Mutating a nanobody against telomeric repeat-binding factor 2

The target, telomeric repeat-binding factor 2: MKKKILSMLLVGTMALSMTACGSGKESGVSEAEYDKVVKERDQYKEELEEIKKKEEESKETKEFKVGETWEVDGKFKVTVNSVIATDYRNQFDESNPAAVYVINYTYENIGLKEDLYVNFESKVVDNAGKVASSYPGDTEKYPESVPTGAFCEAEVTIGVENAGSFKDYVSIYDDDYNEYSAIFNLEVQ

The starting nanobody: QVQLQESGGGLVQAGGSLRLSCAASGTISRLDSMGWYRQAPGKERELVAGIYYDGGTRYADSVKGRFTISRDNAKNTVYLQMNSLKPEDTAVYYCAVVKNGNFRRLEDAAYWGQGTQVTVSS

Modelled complex:
């Protein structure tokens, strides 16, 4: 994408330089050739503006609920499948959370060349706006990095001080280092 | 609570190699990822390489093909093999634990080491 945009700009610049050097008769450039280059430049400019607009729209943070899929076209999908409260408590953990939630989710690497890894446990804000963190649960479905075309169903466990709905903030980078962000507004189903 | 200690930095001529180590004390969960970052004077800290618990890796474009990250989960240790070093690799190198696997957001790093200086002379 960015290489194509740069190439289009360079072609347009070269065409402008050619036309600035002389008339079509003196330089051997016909009026028809000049008009074609101008049309191509204008087309590339319009395409560039559309690409810039889409890049700005892709950077907007979107919000999702359980069962809703976050998809960035051609890149990835992320869905929280369920949120369940558990009575499990880890006797060796020093925290004493008011509630422990298990988040079951699926992510798919649609078109990223690098492996995709998504973890829901680190950027959680509980019902009272307090930051929450991972809890050492008993799940066996660990998130794993997945290559293009593969998916992972995973579970993570969080502990909160204030029971109820919570927000989970997720960011994913593509191969070109563009950041895509989503907020998952979650609650027990 | 995790403490990270980097080692292996030093002075090396351009074209040379160094191997950095980062030993973690304390409990690192199976979900933790680890990364190497660097900061040159007057610049912001940037990702060099990251590694997930399962061995998957990510690299900054500037180091691909020259640097290799690896980890020994039994020793809670992450390594950075740096080959074909250039003067522009000169920086303080930091080890970090990154809980969500998003290595490019510095605020997602839960723990940082104190850093080890790497200086590459021309």
């Amino acid at each position: 994408m960015k290489k194509k945009i740069l190439s289009m700009l360079l072609v347009g610049t070269m065409a402008l330089s050619m036309t600035a050097c002389g008339s079509g008769k003196e330089s051997g450039v016909s009026e028809a050739e000049y008009d074609k280059v101008v049309k191509e430049r204008d087309q590339y400019k319009e395409e560039l503006e559309e690409i810039k607009k889409k890049e700005e729209e892709s950077k907007e943070t979107k919000e999702f609920k359980v069962g809703e899929t976050w998809e960035v076209d051609g890149k990835f999908k992320v869905t929280v499948n369920s949120v369940i409260a558990t009575d499990y408590r880890n006797q060796f953990d020093e925290s004493n959370p008011a509630a422990v939630y298990v988040i079951n989710y699926t992510y798919e690497n649609i078109g990223l060349k690098e492996d995709l890894y998504v973890n829901f446990e680190s950027k959680v804000v509980d019902n009272a706006g307090k930051v929450a963190s991972s809890y050492p649960g008993d799940t066996e479905k660990y998130p794993e990095s997945v290559p293009t075309g593969a998916f992972c169903e995973a579970e993570v466990t969080i502990g909160v001080e204030n029971a109820g709905s919570f927000k989970d903030y997720v960011s994913i980078y593509d191969d070109d280092y563009n950041e895509y962000s989503a907020i998952f507004n979650l609650e027990v189903q | 609570q995790v403490q990270l200690q980097e080692s292996g930095g030093g002075l090396v001529q351009a074209g040379g190699s160094l191997r950095l180590s980062c030993a973690a004390s304390g409990t690192i969960s199976r979900l933790d990822s680890m990364g190497w970052y660097r900061q040159a004077p007057g610049k912001e800290r940037e990702l060099v390489a990251g590694i997930y618990y399962d061995g998957g890796t990510r690299y900054a474009d500037s180091v691909k093909g020259r640097f290799t990250i690896s980890r020994d989960n039994a020793k809670n240790t992450v390594y950075l093999q740096m080959n074909s070093l250039k003067p522009e690799d000169t920086a303080v190198y930091y080890c970090a634990v990154v809980k969500n696997g998003n290595f490019r957001r510095l605020e997602d790093a839960a723990y940082w080491g104190q850093g080890t200086q790497v200086t590459v002379s021309s």

The site combines strands and loops rich in tyrosines and acidic residues. Initially, the binder's CDR1 lies against target Y142 and P143, CDR2 against E114, Y117 and S145, and CDR3 against Y173 and Y177. Numbering is sequential along each chain, not an antibody scheme. All structures and binding outcomes here come from computation, not measurement. Each variant is built on, and compared with, the best design so far.

What does R30K do in CDR1? It is predicted to be deleterious. Binder R30 packs against target Y142, whereas the lysine variant cannot be placed with confidence. The charge is unchanged, so arginine's flat guanidinium group may be what suits the ring.

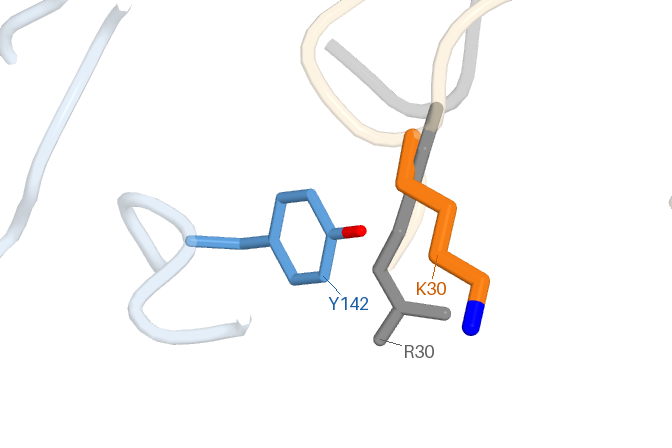
R30K near target Y142, with the old side chain gray, the new one orange and target residues blue. Dashes in these pictures mark polar contacts in a single prediction; the discussion ignores those that don't recur across predictions.

How does L31Y, next door, fare? It gives a far better predicted binder and is carried forward. The leucine touches target E121, P143 and V156 and hydrogen-bonds to Y117 through its backbone. Tyrosine keeps all this, adding packing on Y142, a hydrogen bond to the E155 backbone and one from its own backbone to N119. The larger ring probably fills the space more completely.

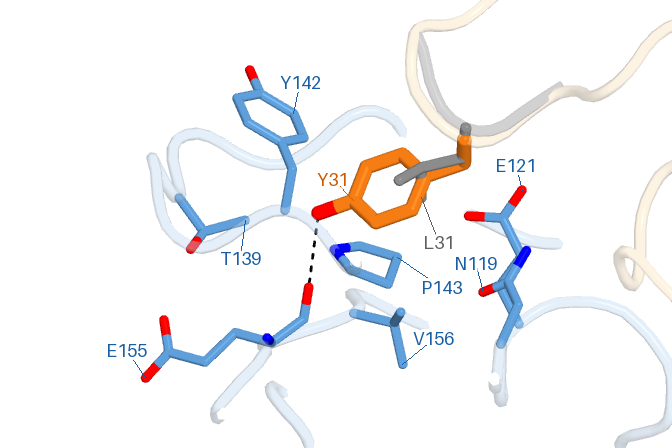
L31Y among target N119, E121, T139, Y142, P143, E155 and V156.

What comes of R30L+R58Y+Y59W+G101D? This is a far poorer predicted binder, with no reliable pose. It removes the binder's R30 from target Y142, and its CDR2 residue R58 from E114 and the D115 backbone. Y59 and G101 had little or no contact. Losing positive charge and adding an acid may suit this acidic surface badly, but no single mutation can be blamed.

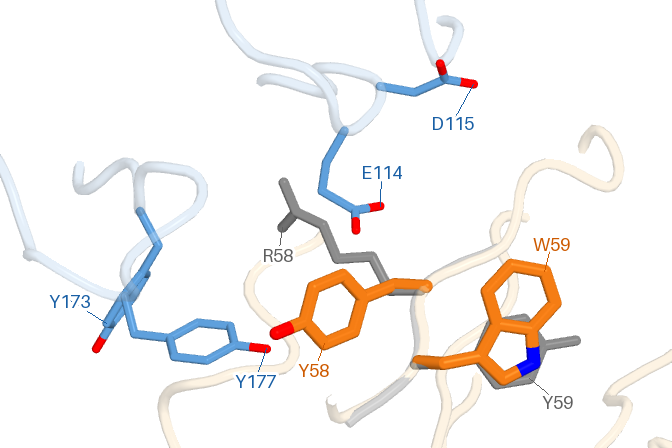
R58Y and Y59W overlaid on the earlier pose, near target E114, D115, Y173 and Y177.

And Y52F+G56L+R58Y+R105K? The set is predicted to be strongly deleterious, and its placement is uncertain. Beforehand, binder Y52 packs on target Y117 and S145, G56 grazes S145, and R105 in CDR3 contacts S171 and Y173 and forms a salt bridge with E179. Replacing R58 is common to this variant and the previous one, which makes it a suspect without isolating it.

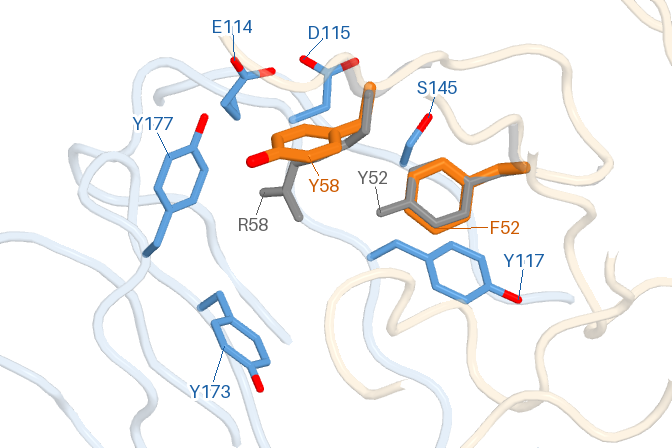
R58Y and Y52F overlaid on the earlier pose, near target E114, D115, Y117, S145, Y173 and Y177.

What happens with R104I in CDR3? It is predicted to be beneficial and joins the best design so far. Isoleucine gives up the arginine's hydrogen bond to target Y177 but still packs on Y173 and Y177, while binder R58 gains a hydrogen bond to the D174 backbone. A compact nonpolar group seems sufficient against these rings.

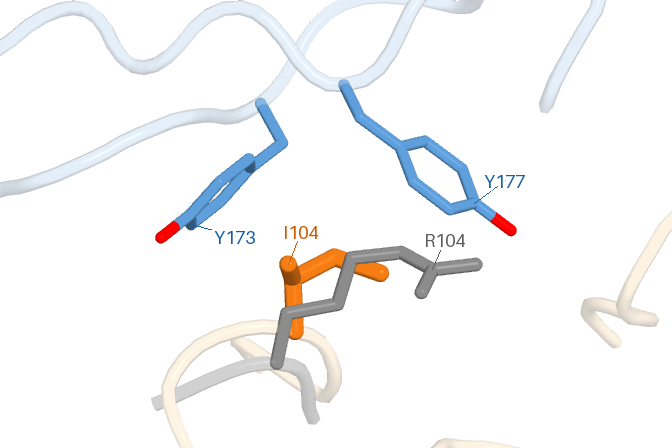
R104I beside target Y173 and Y177.

How does R30N compare? It makes a far poorer predicted binder. The arginine rests on target Y142, but the shorter asparagine scarcely reaches it, so in this pose the packing is probably missed.

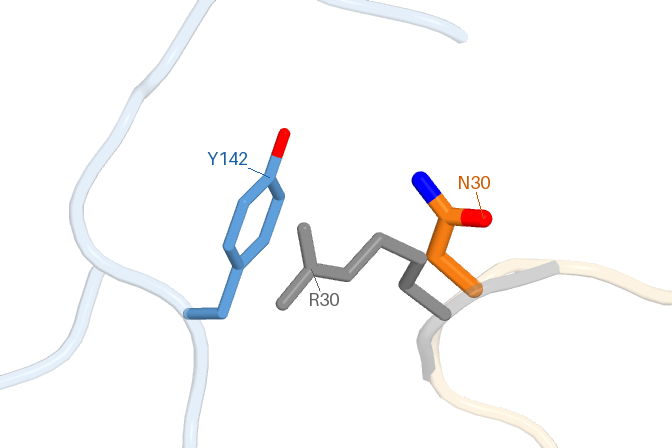
R30N beside target Y142.

What about I104P? The mutation is predicted to be deleterious. Proline, like isoleucine, packs on target Y173 and Y177, and binder R58 even gains contact with Y177. The contacts do not explain the decline, though proline may constrain the loop awkwardly.

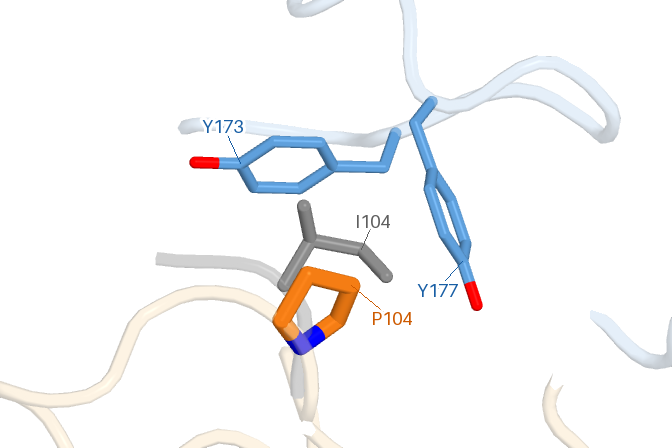
I104P with target Y173 and Y177.

What does the CDR3 charge reversal K99D do? It yields a poorer predicted binder. Both residues hydrogen-bond to target N119 through their backbone, so no lost contact accounts for it. Extra negative charge near an acidic target is one possible cost.

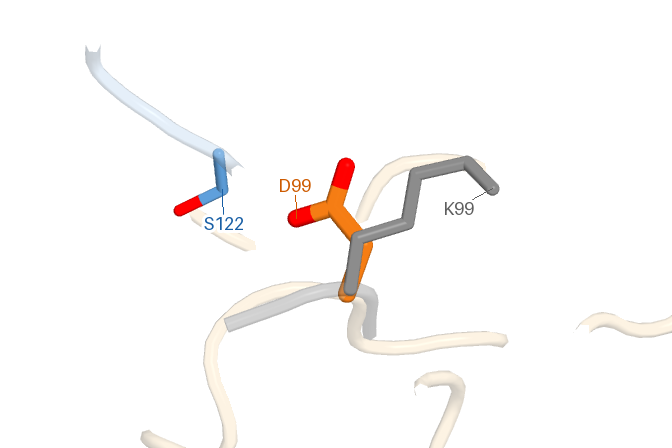
K99D near target S122.

What happens when R30N+K99D+G101S+I104P come together? The result is a better predicted binder, and all four mutations are kept. The pose shifts. Binder N30 leaves target Y142 to pack on E121 and hydrogen-bond with E121 and the Y135 backbone. D99 moves from N119 to S122, and P104 packs only on Y173. Where G101 merely brushed Y117, S101 packs on V118 and I172, hydrogen-bonds to the backbones of Y117 and N119, and pairs backbone to backbone with S171.

Elsewhere, binder L47 and R58 settle on target Y177, and R58 bonds to the D175 backbone, though Y31 loses its bond to E155. Three of these mutations were predicted to be deleterious alone, so their value evidently depends on context. G101S may enable the new fit, but it is never tested by itself.

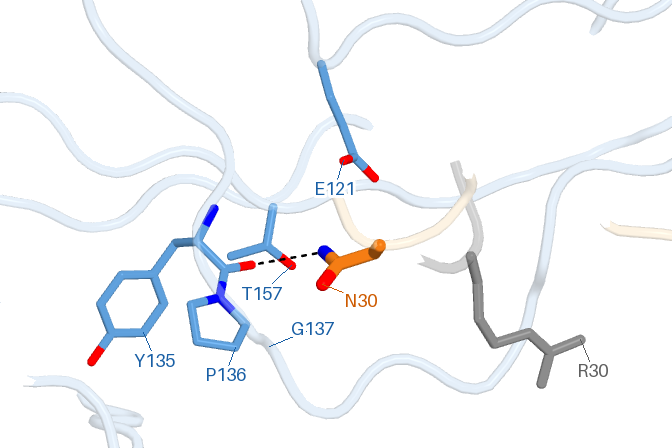
R30N, with the old binder overlaid on the new pose, near target E121, Y135, P136, G137 and T157.

How does Y31V+G56S+T57R+N102W fare? It is a far poorer predicted binder, without a trustworthy pose. Valine is much smaller than the binder's Y31 ring, and tryptophan replaces N102, which hydrogen-bonds to the target's D115 and Y117 backbones and packs on L116 and Y173. Either change could be costly. G56 and T57 hardly touch the target, but their share cannot be separated.

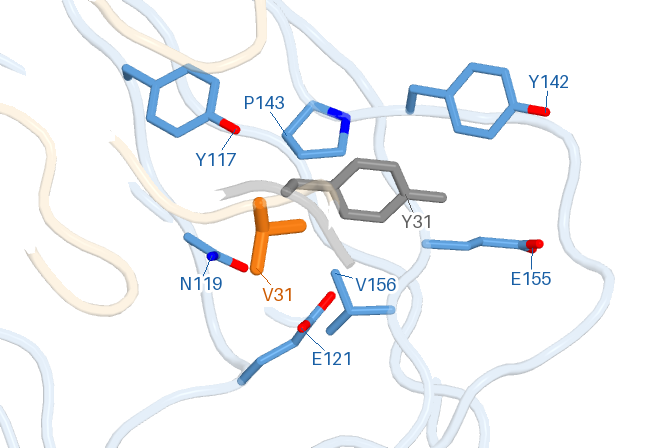
Y31V overlaid on the earlier pose, among target Y117, N119, E121, Y142, P143, E155 and V156.

What does F103Y, an added hydroxyl in CDR3, do? It is predicted to be strongly deleterious, and no dependable pose emerges. Binder F103 only skims target Y173 and Y177, so its contacts offer little explanation. The hydroxyl may crowd its surroundings or disturb the loop.

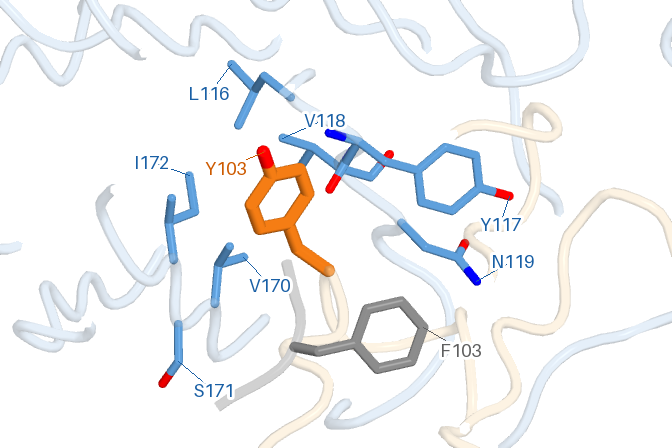
F103Y overlaid on the earlier pose, near target L116, Y117, V118, N119, V170, S171 and I172.

What is the effect of R58H? The variant is a far poorer predicted binder and cannot be positioned reliably. Binder R58 packs on target E114 and Y177 and hydrogen-bonds to the backbones of D174 and D175. Histidine, shorter and mostly uncharged, probably cannot span this acidic patch.

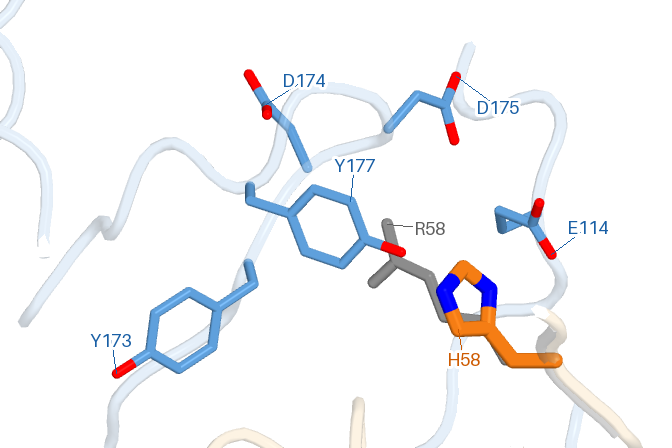
R58H overlaid on the earlier pose, near target E114, Y173, D174, D175 and Y177.

And Y31D? It is predicted to be strongly deleterious, leaving the pose unresolved. The binder's tyrosine packs against target E121, Y142, P143 and V156. Aspartate would remove that broad surface and put a negative charge near E121, both plausible penalties.

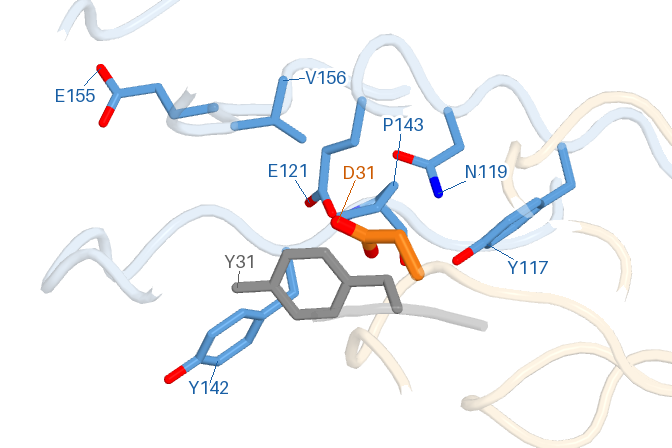
Y31D overlaid on the earlier pose, among target Y117, N119, E121, Y142, P143, E155 and V156.

What does S29N do in CDR1? It produces a better predicted binder and is carried forward. Serine only grazes target N119, E121 and S134, whereas asparagine packs on E121 and S134 and hydrogen-bonds to S134. The binder's Y31 backbone also gains a bond to E121. The longer polar side chain seems to close a gap, outweighing binder D32's renewed approach to the like-charged E121.

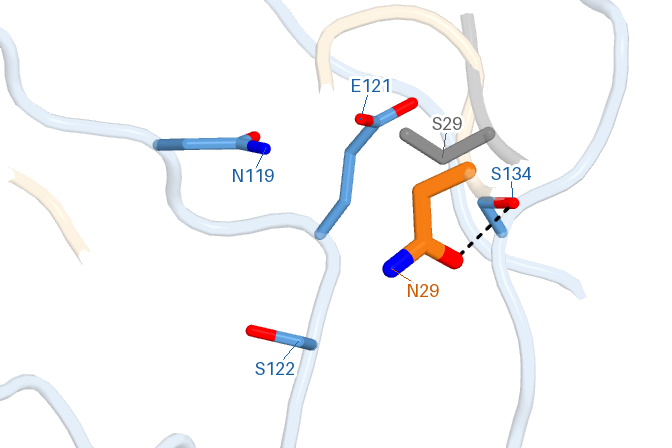
S29N with target N119, E121, S122 and S134.

How does Y52F fare alone? It is predicted to be neutral, so the design keeps Y52. Phenylalanine packs on target Y117 and S145 as tyrosine does, although binder N102 loses its packing on Y173. The hydroxyl appears dispensable here.

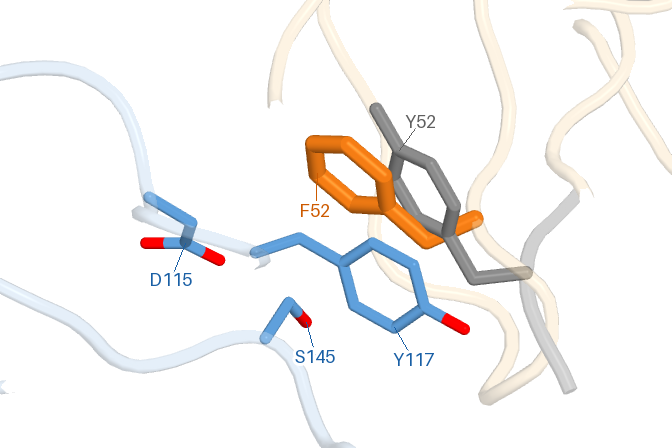
Y52F beside target D115, Y117 and S145.

What comes of I28T+N30F+G56Y+N100G? Together they make a far poorer predicted binder. Binder T28, previously out of contact, just brushes target S134. F30 packs on S134, Y135 and P136 but lacks N30's side-chain hydrogen bonds to E121 and Y135. Y56 adds bonds to E114 and the D115 backbone. G100 gives up packing on Y173 and bonds through its backbone to S122, while binder D99 loses that same bond. The new contacts apparently do not repay the losses, though the cause is not isolated.

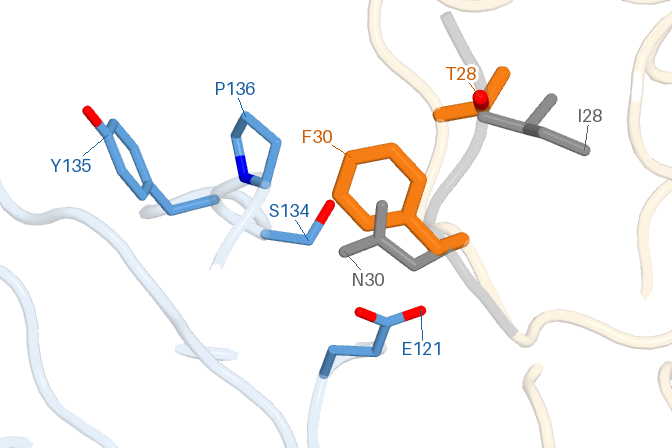
N30F and I28T near target E121, S134, Y135 and P136.

What does R58N do? It is predicted to be strongly deleterious, with no convincing pose. Here binder R58 forms a salt bridge with target E114, packs on Y177 and hydrogen-bonds to the D175 backbone. Asparagine can hydrogen-bond too, but like histidine it lacks the reach and steady positive charge that this position seems to need.

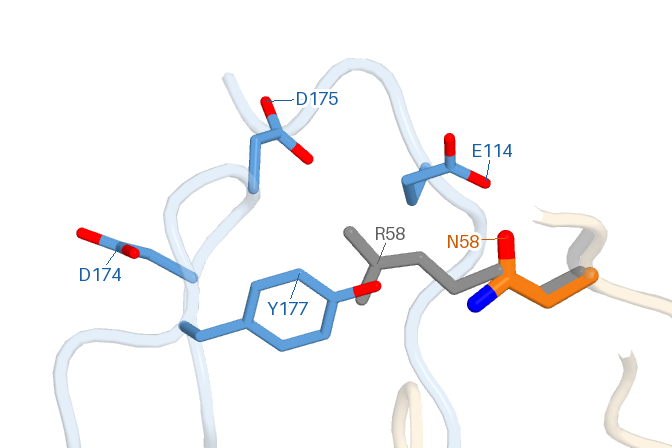
R58N overlaid on the earlier pose, near target E114, D174, D175 and Y177.

The best design overall carries S29N+R30N+L31Y+K99D+G101S+R104P. It is a far better predicted binder than the start, and its interface is modelled with confidence.

Its sequence: QVQLQESGGGLVQAGGSLRLSCAASGTINNYDSMGWYRQAPGKERELVAGIYYDGGTRYADSVKGRFTISRDNAKNTVYLQMNSLKPEDTAVYYCAVVDNSNFPRLEDAAYWGQGTQVTVSS

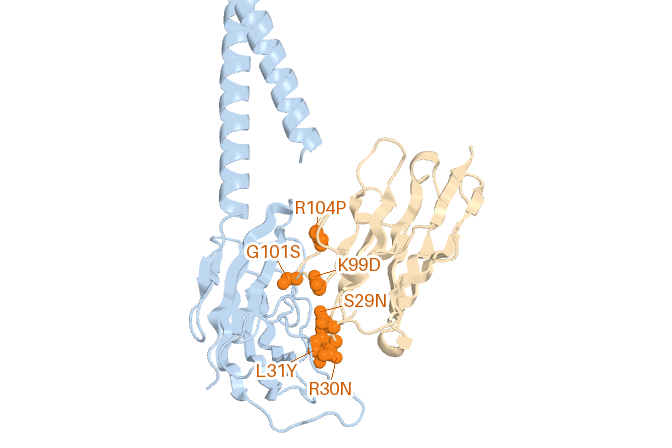
The final complex, with the target pale blue, the binder pale orange and side chains that differ from the start as orange spheres.

For this target, the predictions favor tyrosine at binder position 31, against target E121, Y142, P143 and V156, and arginine at 58, reaching E114, D175 and Y177. They favor asparagine at 29 to meet S134, and accept either tyrosine or phenylalanine at 52, against Y117 and S145. In CDR3, small polar residues at 100 to 102 lie along the target's S171 to Y173 strand, and a compact nonpolar residue at 104 rests on Y173.

N30, D99, S101 and P104 are favored as a set, in the shifted pose, and N30, D99 and P104 each fare worse when introduced singly. The predictions argue against an acid at 31, a shorter or neutral replacement at 58 and an added hydroxyl at 103.